Side-chain choices for a nanobody against a nitroreductase

A tryptophan on a helix near the N-terminus is the landmark of this site on a nitroreductase from Actinomycetota. The site also takes in loops, strands and a helical stretch that mixes nonpolar and charged side chains.

Target sequence: MANSAPSGANSWNAGVIREFRANGGRVGGALADATIILLHQIGARSGIERITPVGCFPQGDGRFAIIASNGGSPRHPDWYYNLKAHPRITIELGTETFTVVAEEVDDDARAELLSKAIAERPEIAGFQARVTRKIPILMLTRQD

Starting nanobody (VHH) sequence: QWQLVESGGGLVQAGGSLRLSCTASGFVRFINPMGWYRQTAGNEREWVALIDMGGRPFYADSVKGRFTISRDNAKNTVYLQMNSLKPEDTAVYYCTAIVPAEPGLSLRYWGQGTPVTVSS

Folding the sequences together gives this model.
């Protein structure tokens, strides 16, 4: 199944969000190895706020990379389009809630970040190999 | 309602070979990326090999040319053929299945581990 998400994807997200908030930003079990953020994204067409858990790769100095691999699906995830349309958003990380600006990285930065991410999560190499689309990487930069 | 069951570990002399198997059942038996990590006492798990949904293999540099990962989708089983074993390959070997979840998270499931000891 290209989208391996469990049935009831909205209730699955709600469960992850609940556990995240109850445990200082940690979610156990099958997600125990992931660094998770909650994206408070704005729908590109609807304008309605949605909160979505996403894995991230912290880069230091208030920068966090997120990879639009979508599990090797041929389409980018909805949050990619939402962040392109509305790049100034709130995230939750750990116990903190703060504003970031999302920017798609250029090809050189993408190659470097992708190499780092594959070292930690080698399945990403397989996801990129499955699709003809270039998997985008967005850098989230903390704003004060 | 899932299992990942490793087998094939044991004691082997340096230069020898072992073949590890991992059989998936329950929802992880569907075709997913699967692979092997290993762990020595007091250290984090180290990636060894991964095989994607289409059967394309990927290896850590430390095992390239010595280890071969393969899959038999009819048996829901992934194999790790380990040749030219070195004492440094001594570890507990864990099978993993990676189930993509929207929106861009991956669920990672682990087997119980199978010990491999390579004696000099």
């Amino acid at each position: 199944m290209a989208n391996s998400a469990p049935s009831g994807a909205n209730s699955w997200n709600a469960g992850v969000i609940r556990e995240f908030r109850a445990n200082g930003g940690r979610v156990g079990g099958a997600l125990a190895d992931a660094t998770i953020i909650l994206l408070h994204q704005i729908g590109a067409r609807s304008g309605i706020e949605r909160i979505t858990p996403v894995g991230c790769f912290p880069q230091g100095d208030g920068r966090f990379a997120i990879i639009a691999s979508n599990g090797g699906s041929p389409r980018h995830p909805d949050w990619y389009y939402n962040l392109k349309a509305h790049p100034r958003i709130t995230i939750e990380l750990g116990t903190e809630t703060f504003t970031v600006v999302a920017e798609e990285v250029d090809d050189d930065a993408r190659a470097e970040l992708l190499s780092k991410a594959i070292a930690e999560r080698p399945e990403i190499a397989g996801f990129q190999a499955r699709v003809t689309r270039k998997i985008p990487i967005l850098m989230l930069t903390r704003q004060d | 309602q899932w299992q990942l069951v490793e087998s094939g570990g044991g004691l082997v002399q340096a230069g020898g070979s072992l073949r590890l198997s991992c059989t998936a059942s329950g929802f992880v038996r569907f075709i997913n990326p699967m692979g092997w990590y290993r762990q020595t006492a007091g250290n984090e798990r180290e990636w060894v090999a991964l095989i994607d949904m289409g059967g394309r293999p990927f290896y850590a540099d430390s095992v390239k040319g010595r280890f071969t990962i393969s899959r038999d989708n009819a048996k829901n089983t992934v194999y790790l053929q380990m040749n030219s074993l070195k004492p440094e390959d001594t570890a507990v070997y864990y099978c993993t299945a990676i189930v993509p979840a929207e929106p861009g998270l991956s669920l990672r499931y682990w087997g119980q581990g199978t010990p491999v000891t390579v004696s000099s």

Every structure here is modelled, and every effect on binding comes from a computed interface score rather than an experiment. Residues are numbered sequentially along each chain, not by an antibody scheme.

At the start, the binder's CDR3 meets that tryptophan, W12, through A101 and L105, while its framework residue W47 and its CDR2 lie along the target helix from P122 to R130. Each variant makes substitutions in the best design so far and is compared with it.

The first variant is G104→D, at a CDR3 glycine that only grazes target G55. The result is a large predicted loss. The variant cannot be placed reliably on the target, so no contacts explain the result. In this sequence, the loop may need glycine's flexibility or may tolerate an added charge poorly.

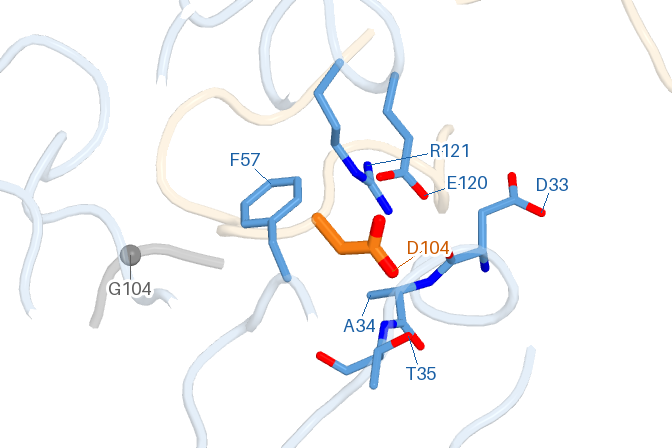
G104→D laid onto the earlier pose, with the old residue gray, the new one orange, and target residues including D33, E120 and R121 blue. These views use one predicted model apiece and draw its polar contacts as dashes; a bond that most other predictions lack is treated as absent in the text.

L50→V shortens a CDR2 leucine that rests on target P122 and E123. This variant is inferior by the score. It too lacks a dependable pose, though valine plausibly falls short of the helix that leucine reaches.

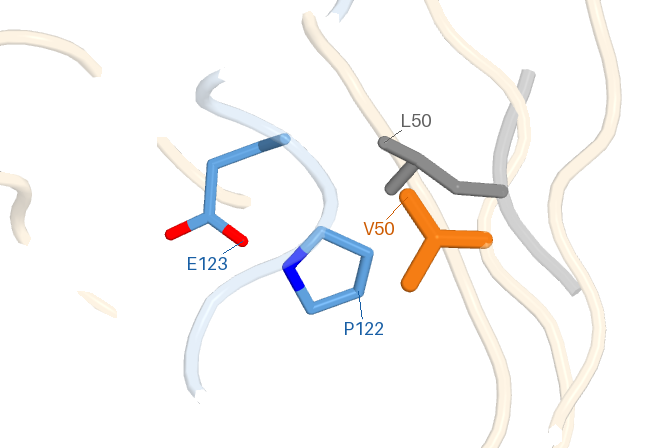
L50→V beside target P122 and E123.

E102→S + R108→E changes two CDR3 charges. E102 skims target W12, N13 and N70, while R108 forms a salt bridge with target E123, shares a backbone hydrogen bond with A30 and lies against the like-charged R121. The pair is predicted to be severely damaging. No reliable pose emerges. A glutamate facing target E123 would probably be repelled, but neither substitution is tested alone.

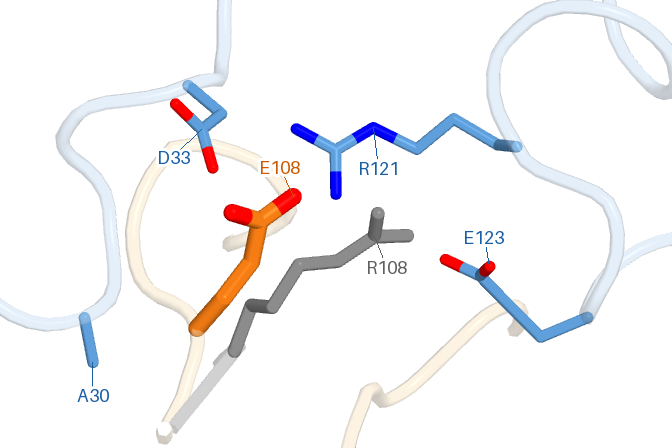
R108→E laid onto the earlier pose, near target A30, D33, R121 and E123.

P33→F replaces a CDR1 proline in marginal contact with target F127. It brings a predicted gain and is carried forward. The new ring lies against target E123, G126 and F127, probably filling space that proline leaves open; a glycine in a helix lets a ring approach closely. Elsewhere, binder W110 gains a hydrogen bond to target D33, and binder M53 loses its contact with target R130.

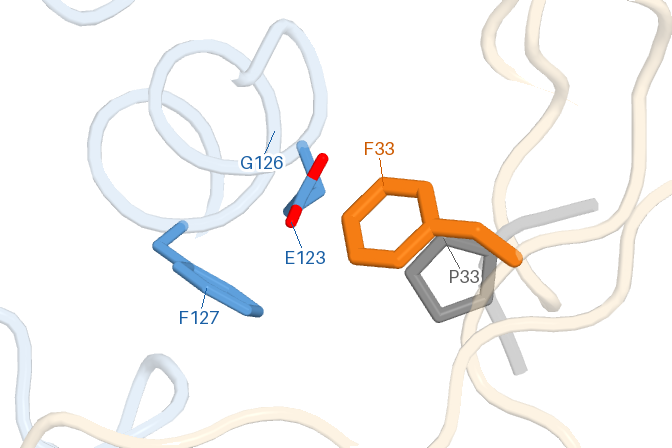
P33→F with target E123, G126 and F127.

In M53→D + E102→S, the CDR2 methionine now has no consistent partner, and the glutamate lies against target W12 and N13. The variant is superior by the score, and both substitutions are kept. D53 forms a salt bridge with target R130, while S102 still touches W12. The new charge pair may help, as may removing an acid from beside the tryptophan, but their shares cannot be separated.

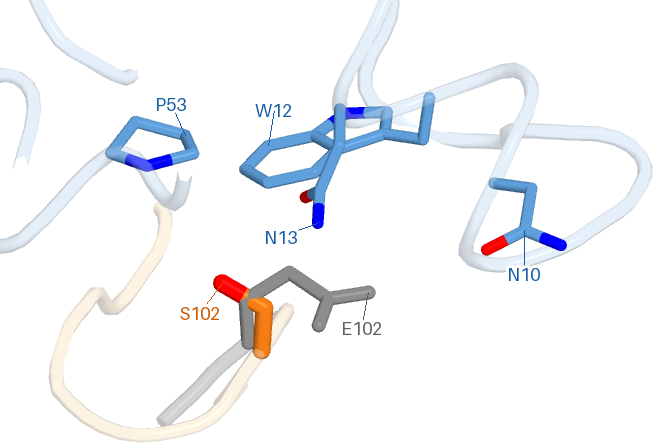
E102→S with target N10, W12, N13 and P53.

Next comes S106→T + L107→G in CDR3. The serine brushes target A30, L31 and F127, and the leucine sits on A30 and L31. The pair is predicted to be tolerated, with essentially no change, and is not adopted. T106 hydrogen-bonds to target R121 and E123 and meets F127, whereas G107 gives up most of the leucine's packing. With other contacts shifting too, new polar bonds may offset lost nonpolar contact.

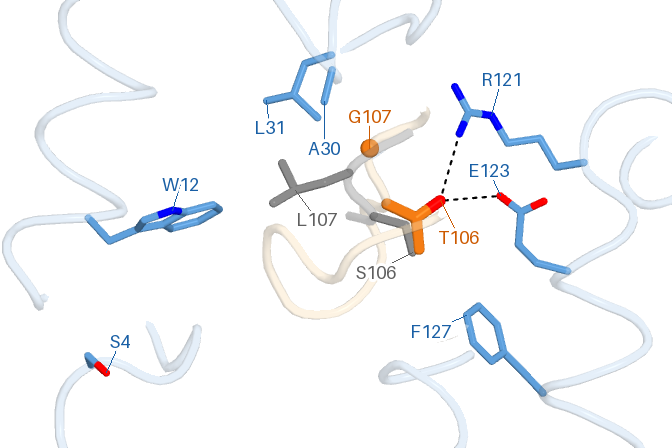
S106→T + L107→G among target residues including A30, L31, R121, E123 and F127.

G104→D is now made in the best design so far, where the glycine shares a backbone hydrogen bond with target G55. The outcome is a large predicted gain, and the aspartate stays. D104 lies against target V54 and hydrogen-bonds to W79, whose ring NH is a natural partner for a carboxylate. Binder P103 also gains a backbone hydrogen bond with target G71, and binder W47 reaches target I118.

The same substitution thus scores in opposite directions in two backgrounds, which differ at binder positions 33, 53 and 102. Perhaps losing the nearby E102 makes room for another negative charge, or perhaps the loop is now seated differently. The variants do not distinguish these ideas.

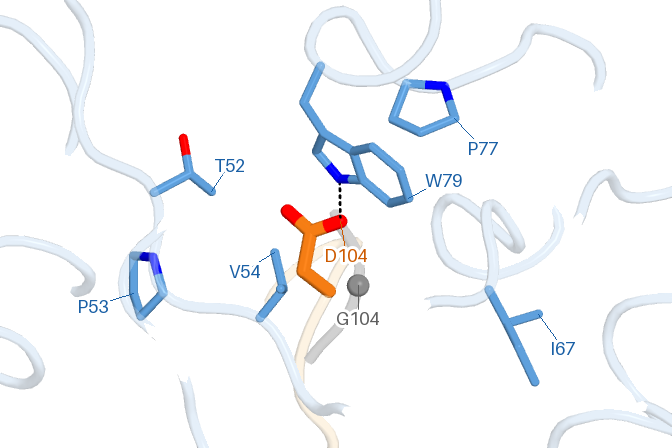
G104→D with target residues including T52, P53, V54 and W79.

S102→T + L107→A alters a serine touching target W12 and the leucine over target A30 and L31. A predicted loss follows. T102 keeps the W12 contact, but A107 hardly reaches its partners, and binder L105 and P100 come away from target W12 and F127, respectively. Trimming the leucine is a plausible cause, although it is not isolated.

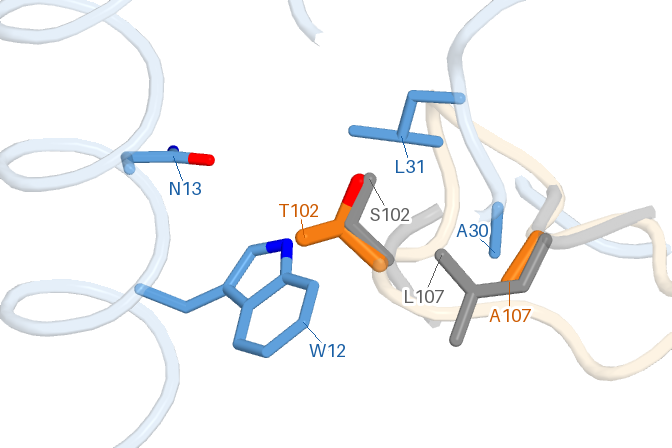
S102→T + L107→A near target W12, N13, A30 and L31.

P100→W puts a large aromatic side chain in place of a CDR3 proline that leans on target F127. The variant is far inferior by the score. Tryptophan retains F127 and adds target G71 and R130, so the contacts alone do not explain the drop. Its bulk may strain the loop, and touching more of the target need not mean fitting it better.

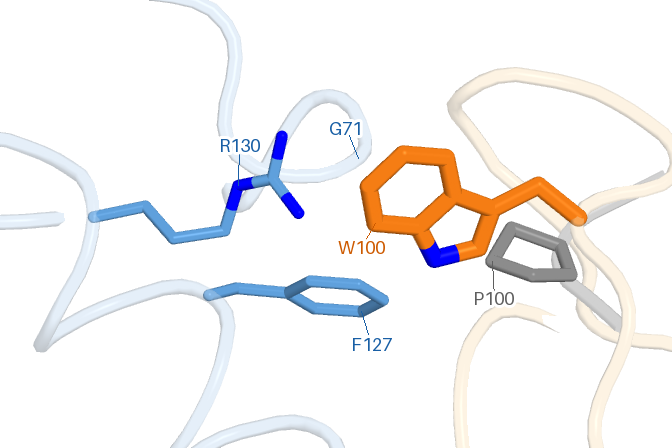
P100→W with target G71, F127 and R130.

One position along, A101→F replaces the alanine that rests on target W12. This is predicted to be strongly damaging. The phenylalanine touches target W12 and V16, but binder L105 loses W12 and binder P100 loses target F127. The ring seems to make room for itself at its neighbours' expense.

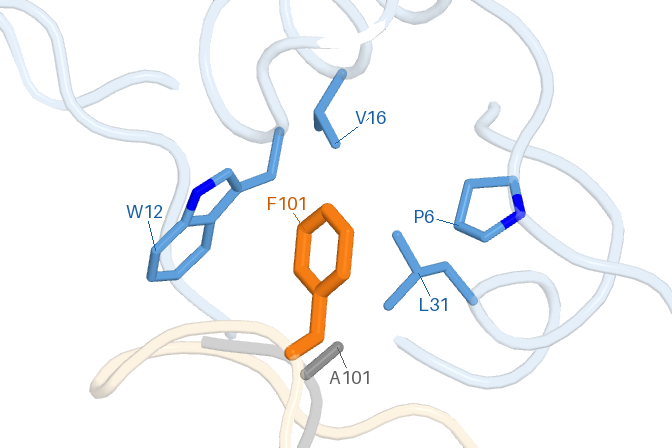
A101→F with target P6, W12, V16 and L31.

P100→V + S102→T changes the proline on target F127 and the serine on target W12. The combination is predicted to be advantageous and becomes the best design so far. V100 holds F127, T102 touches target A9 as well as W12, and binder L107 now reaches W12 too. Compact branched side chains may fill these spaces without crowding, though neither can be credited alone. The result also adds to the suspicion that L107→A caused the earlier loss alongside T102.

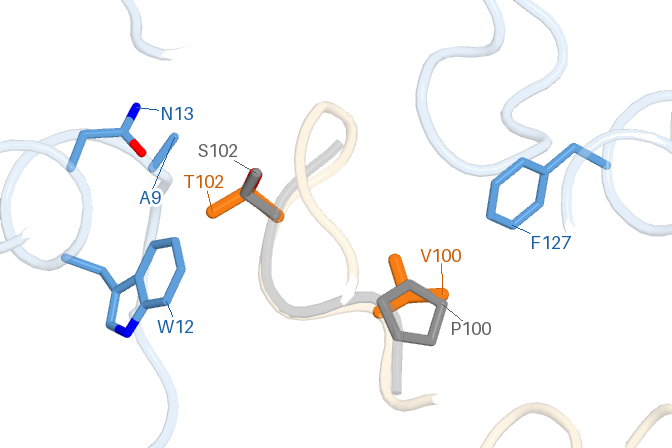
P100→V + S102→T with target A9, W12, N13 and F127.

In CDR1, V28→M + F33→N replaces a valine with no regular target contact and the ring lying on target E123, G126 and F127. The score rates this variant inferior. M28 finds no steady partner, and N33 keeps only a faint contact with E123. Loss of the aromatic packing is the likelier cause, in line with P33→F.

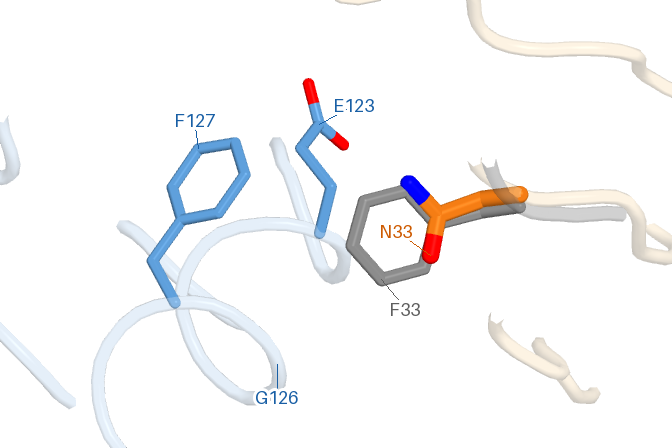
F33→N with target E123, G126 and F127.

R29→V removes a CDR1 arginine at the fringe of target W12. The change is predicted to be neutral and is not kept. Valine makes no lasting contact, which suggests that this position contributes little to the interface.

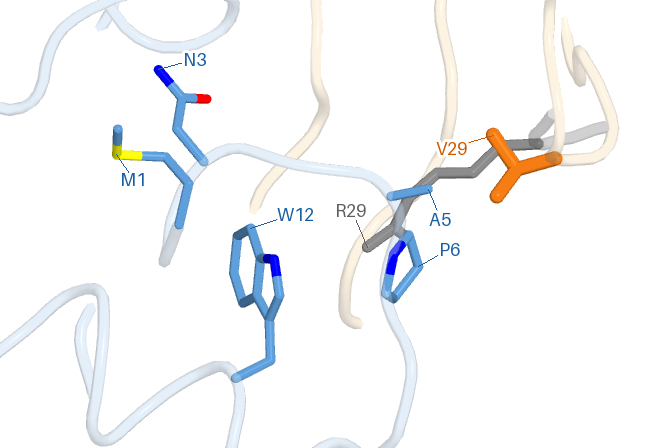
R29→V near target M1, N3, A5, P6 and W12.

F58→M exchanges a CDR2 ring that spans target A125, G126 and A129. It gives a predicted loss. Methionine covers A125 and G126 but misses A129, and binder R56 loses its hydrogen bond to that residue's backbone. A broad, rigid ring probably suits this patch of small residues better than a flexible chain does.

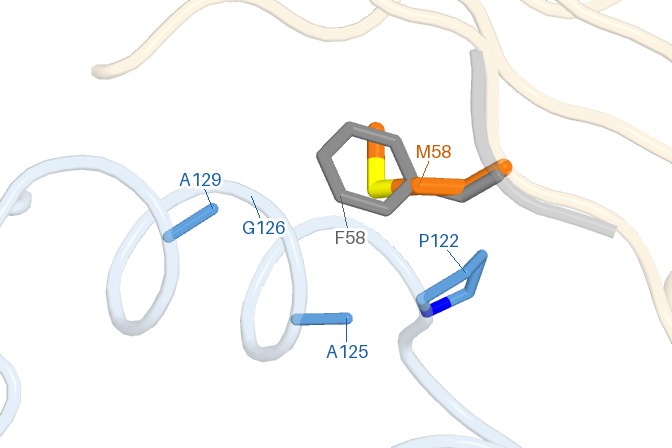
F58→M with target P122, A125, G126 and A129.

D104→S + L107→A changes the aspartate that engages target V54 and W79, and the leucine on target W12, A30 and L31. Together they are predicted to be damaging. Serine preserves the aspartate's contacts and adds a backbone hydrogen bond with target G55. However, A107 retains little packing, and binder L105 slips off target L31 and V54. Thinner nonpolar contact is a likely reason, though losing the charge may matter too.

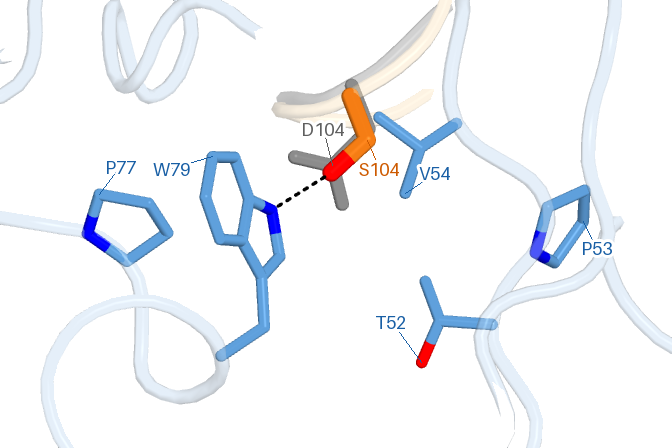
D104→S with target T52, P53, V54, P77 and W79.

In P103→S + L107→Y, the proline touches target N70 and shares a backbone hydrogen bond with G71, while the leucine covers target W12, A30 and L31. The variant comes out inferior by the score. Both new residues keep those contacts and add hydrogen bonds, S103 to target N70 and Y107 to target W12. Yet binder L105 again loses target L31 and V54, so the added bonds may not repay the disturbed packing.

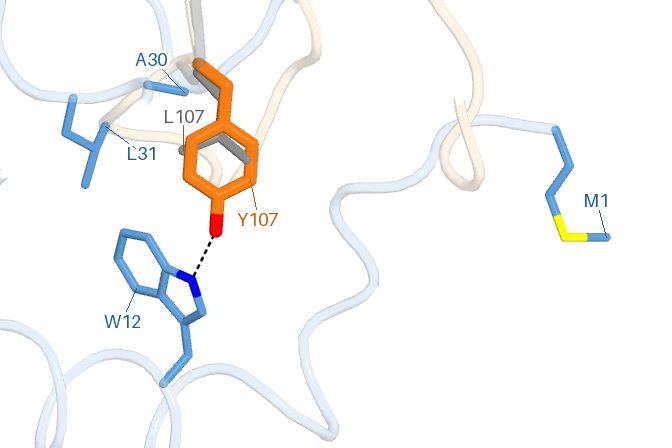
L107→Y with target M1, W12, A30 and L31.

V28→T puts a polar side chain of similar shape at a CDR1 position with no stable target contact. The score is essentially unchanged, and valine stays. Threonine also finds no partner, as expected for a position outside the interface.

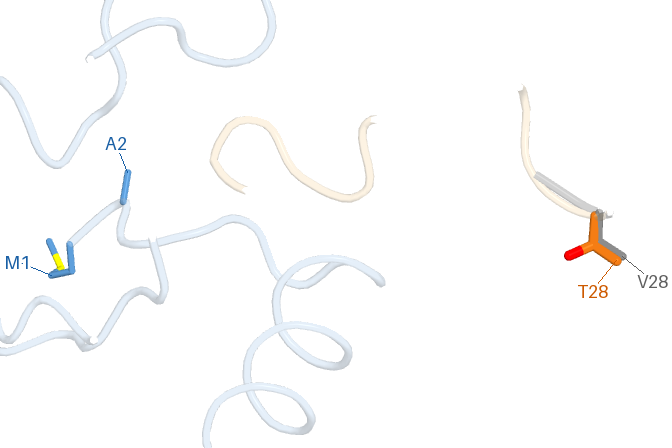
V28→T near target M1 and A2.

The best design overall carries P33→F + M53→D + P100→V + E102→T + G104→D. It is far superior to the start by the score, and its interface is modelled with confidence.

Final nanobody sequence: QWQLVESGGGLVQAGGSLRLSCTASGFVRFINFMGWYRQTAGNEREWVALIDDGGRPFYADSVKGRFTISRDNAKNTVYLQMNSLKPEDTAVYYCTAIVVATPDLSLRYWGQGTPVTVSS

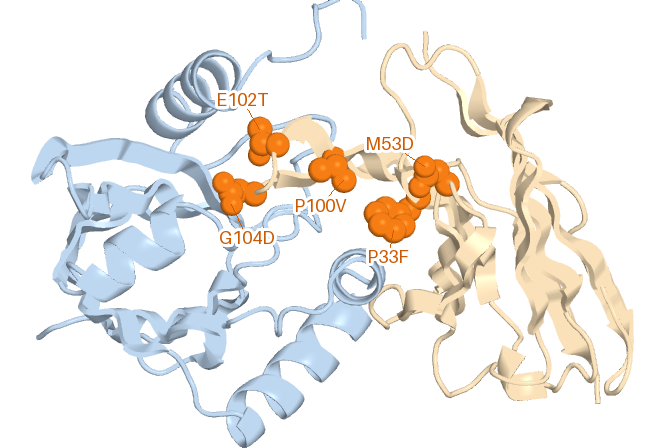
The final complex, with the target pale blue, the binder pale orange and the side chains that differ from the start as orange spheres.

Against this target, the predictions favor a CDR3 that fits compactly around target W12 and the neighbouring A30 and L31. In the binder this means a small A101, the modest branched pair V100 and T102, and leucines at 105 and 107. Binder P103 and D104 add hydrogen bonds to target G71 and W79, although the aspartate is favored only in the background containing the changes at 33, 53 and 102.

Along the target helix from P122 to R130, the predictions favor aromatic rings at binder positions 33 and 58, a leucine's reach at 50, and a positive R108 facing target E123. Binder D53 can pair with target R130, but that bridge is not among the final design's contacts. Binder positions 28 and 29 appear permissive.

The changes to avoid, by these predictions, are large aromatics at binder positions 100 and 101, a shorter side chain at 50, and loss of the ring at 58. Evidence from paired substitutions also argues against losing the ring at 33, placing an acid at 108, trimming L107 without compensation, or adding hydrogen bonds at the cost of L105's packing.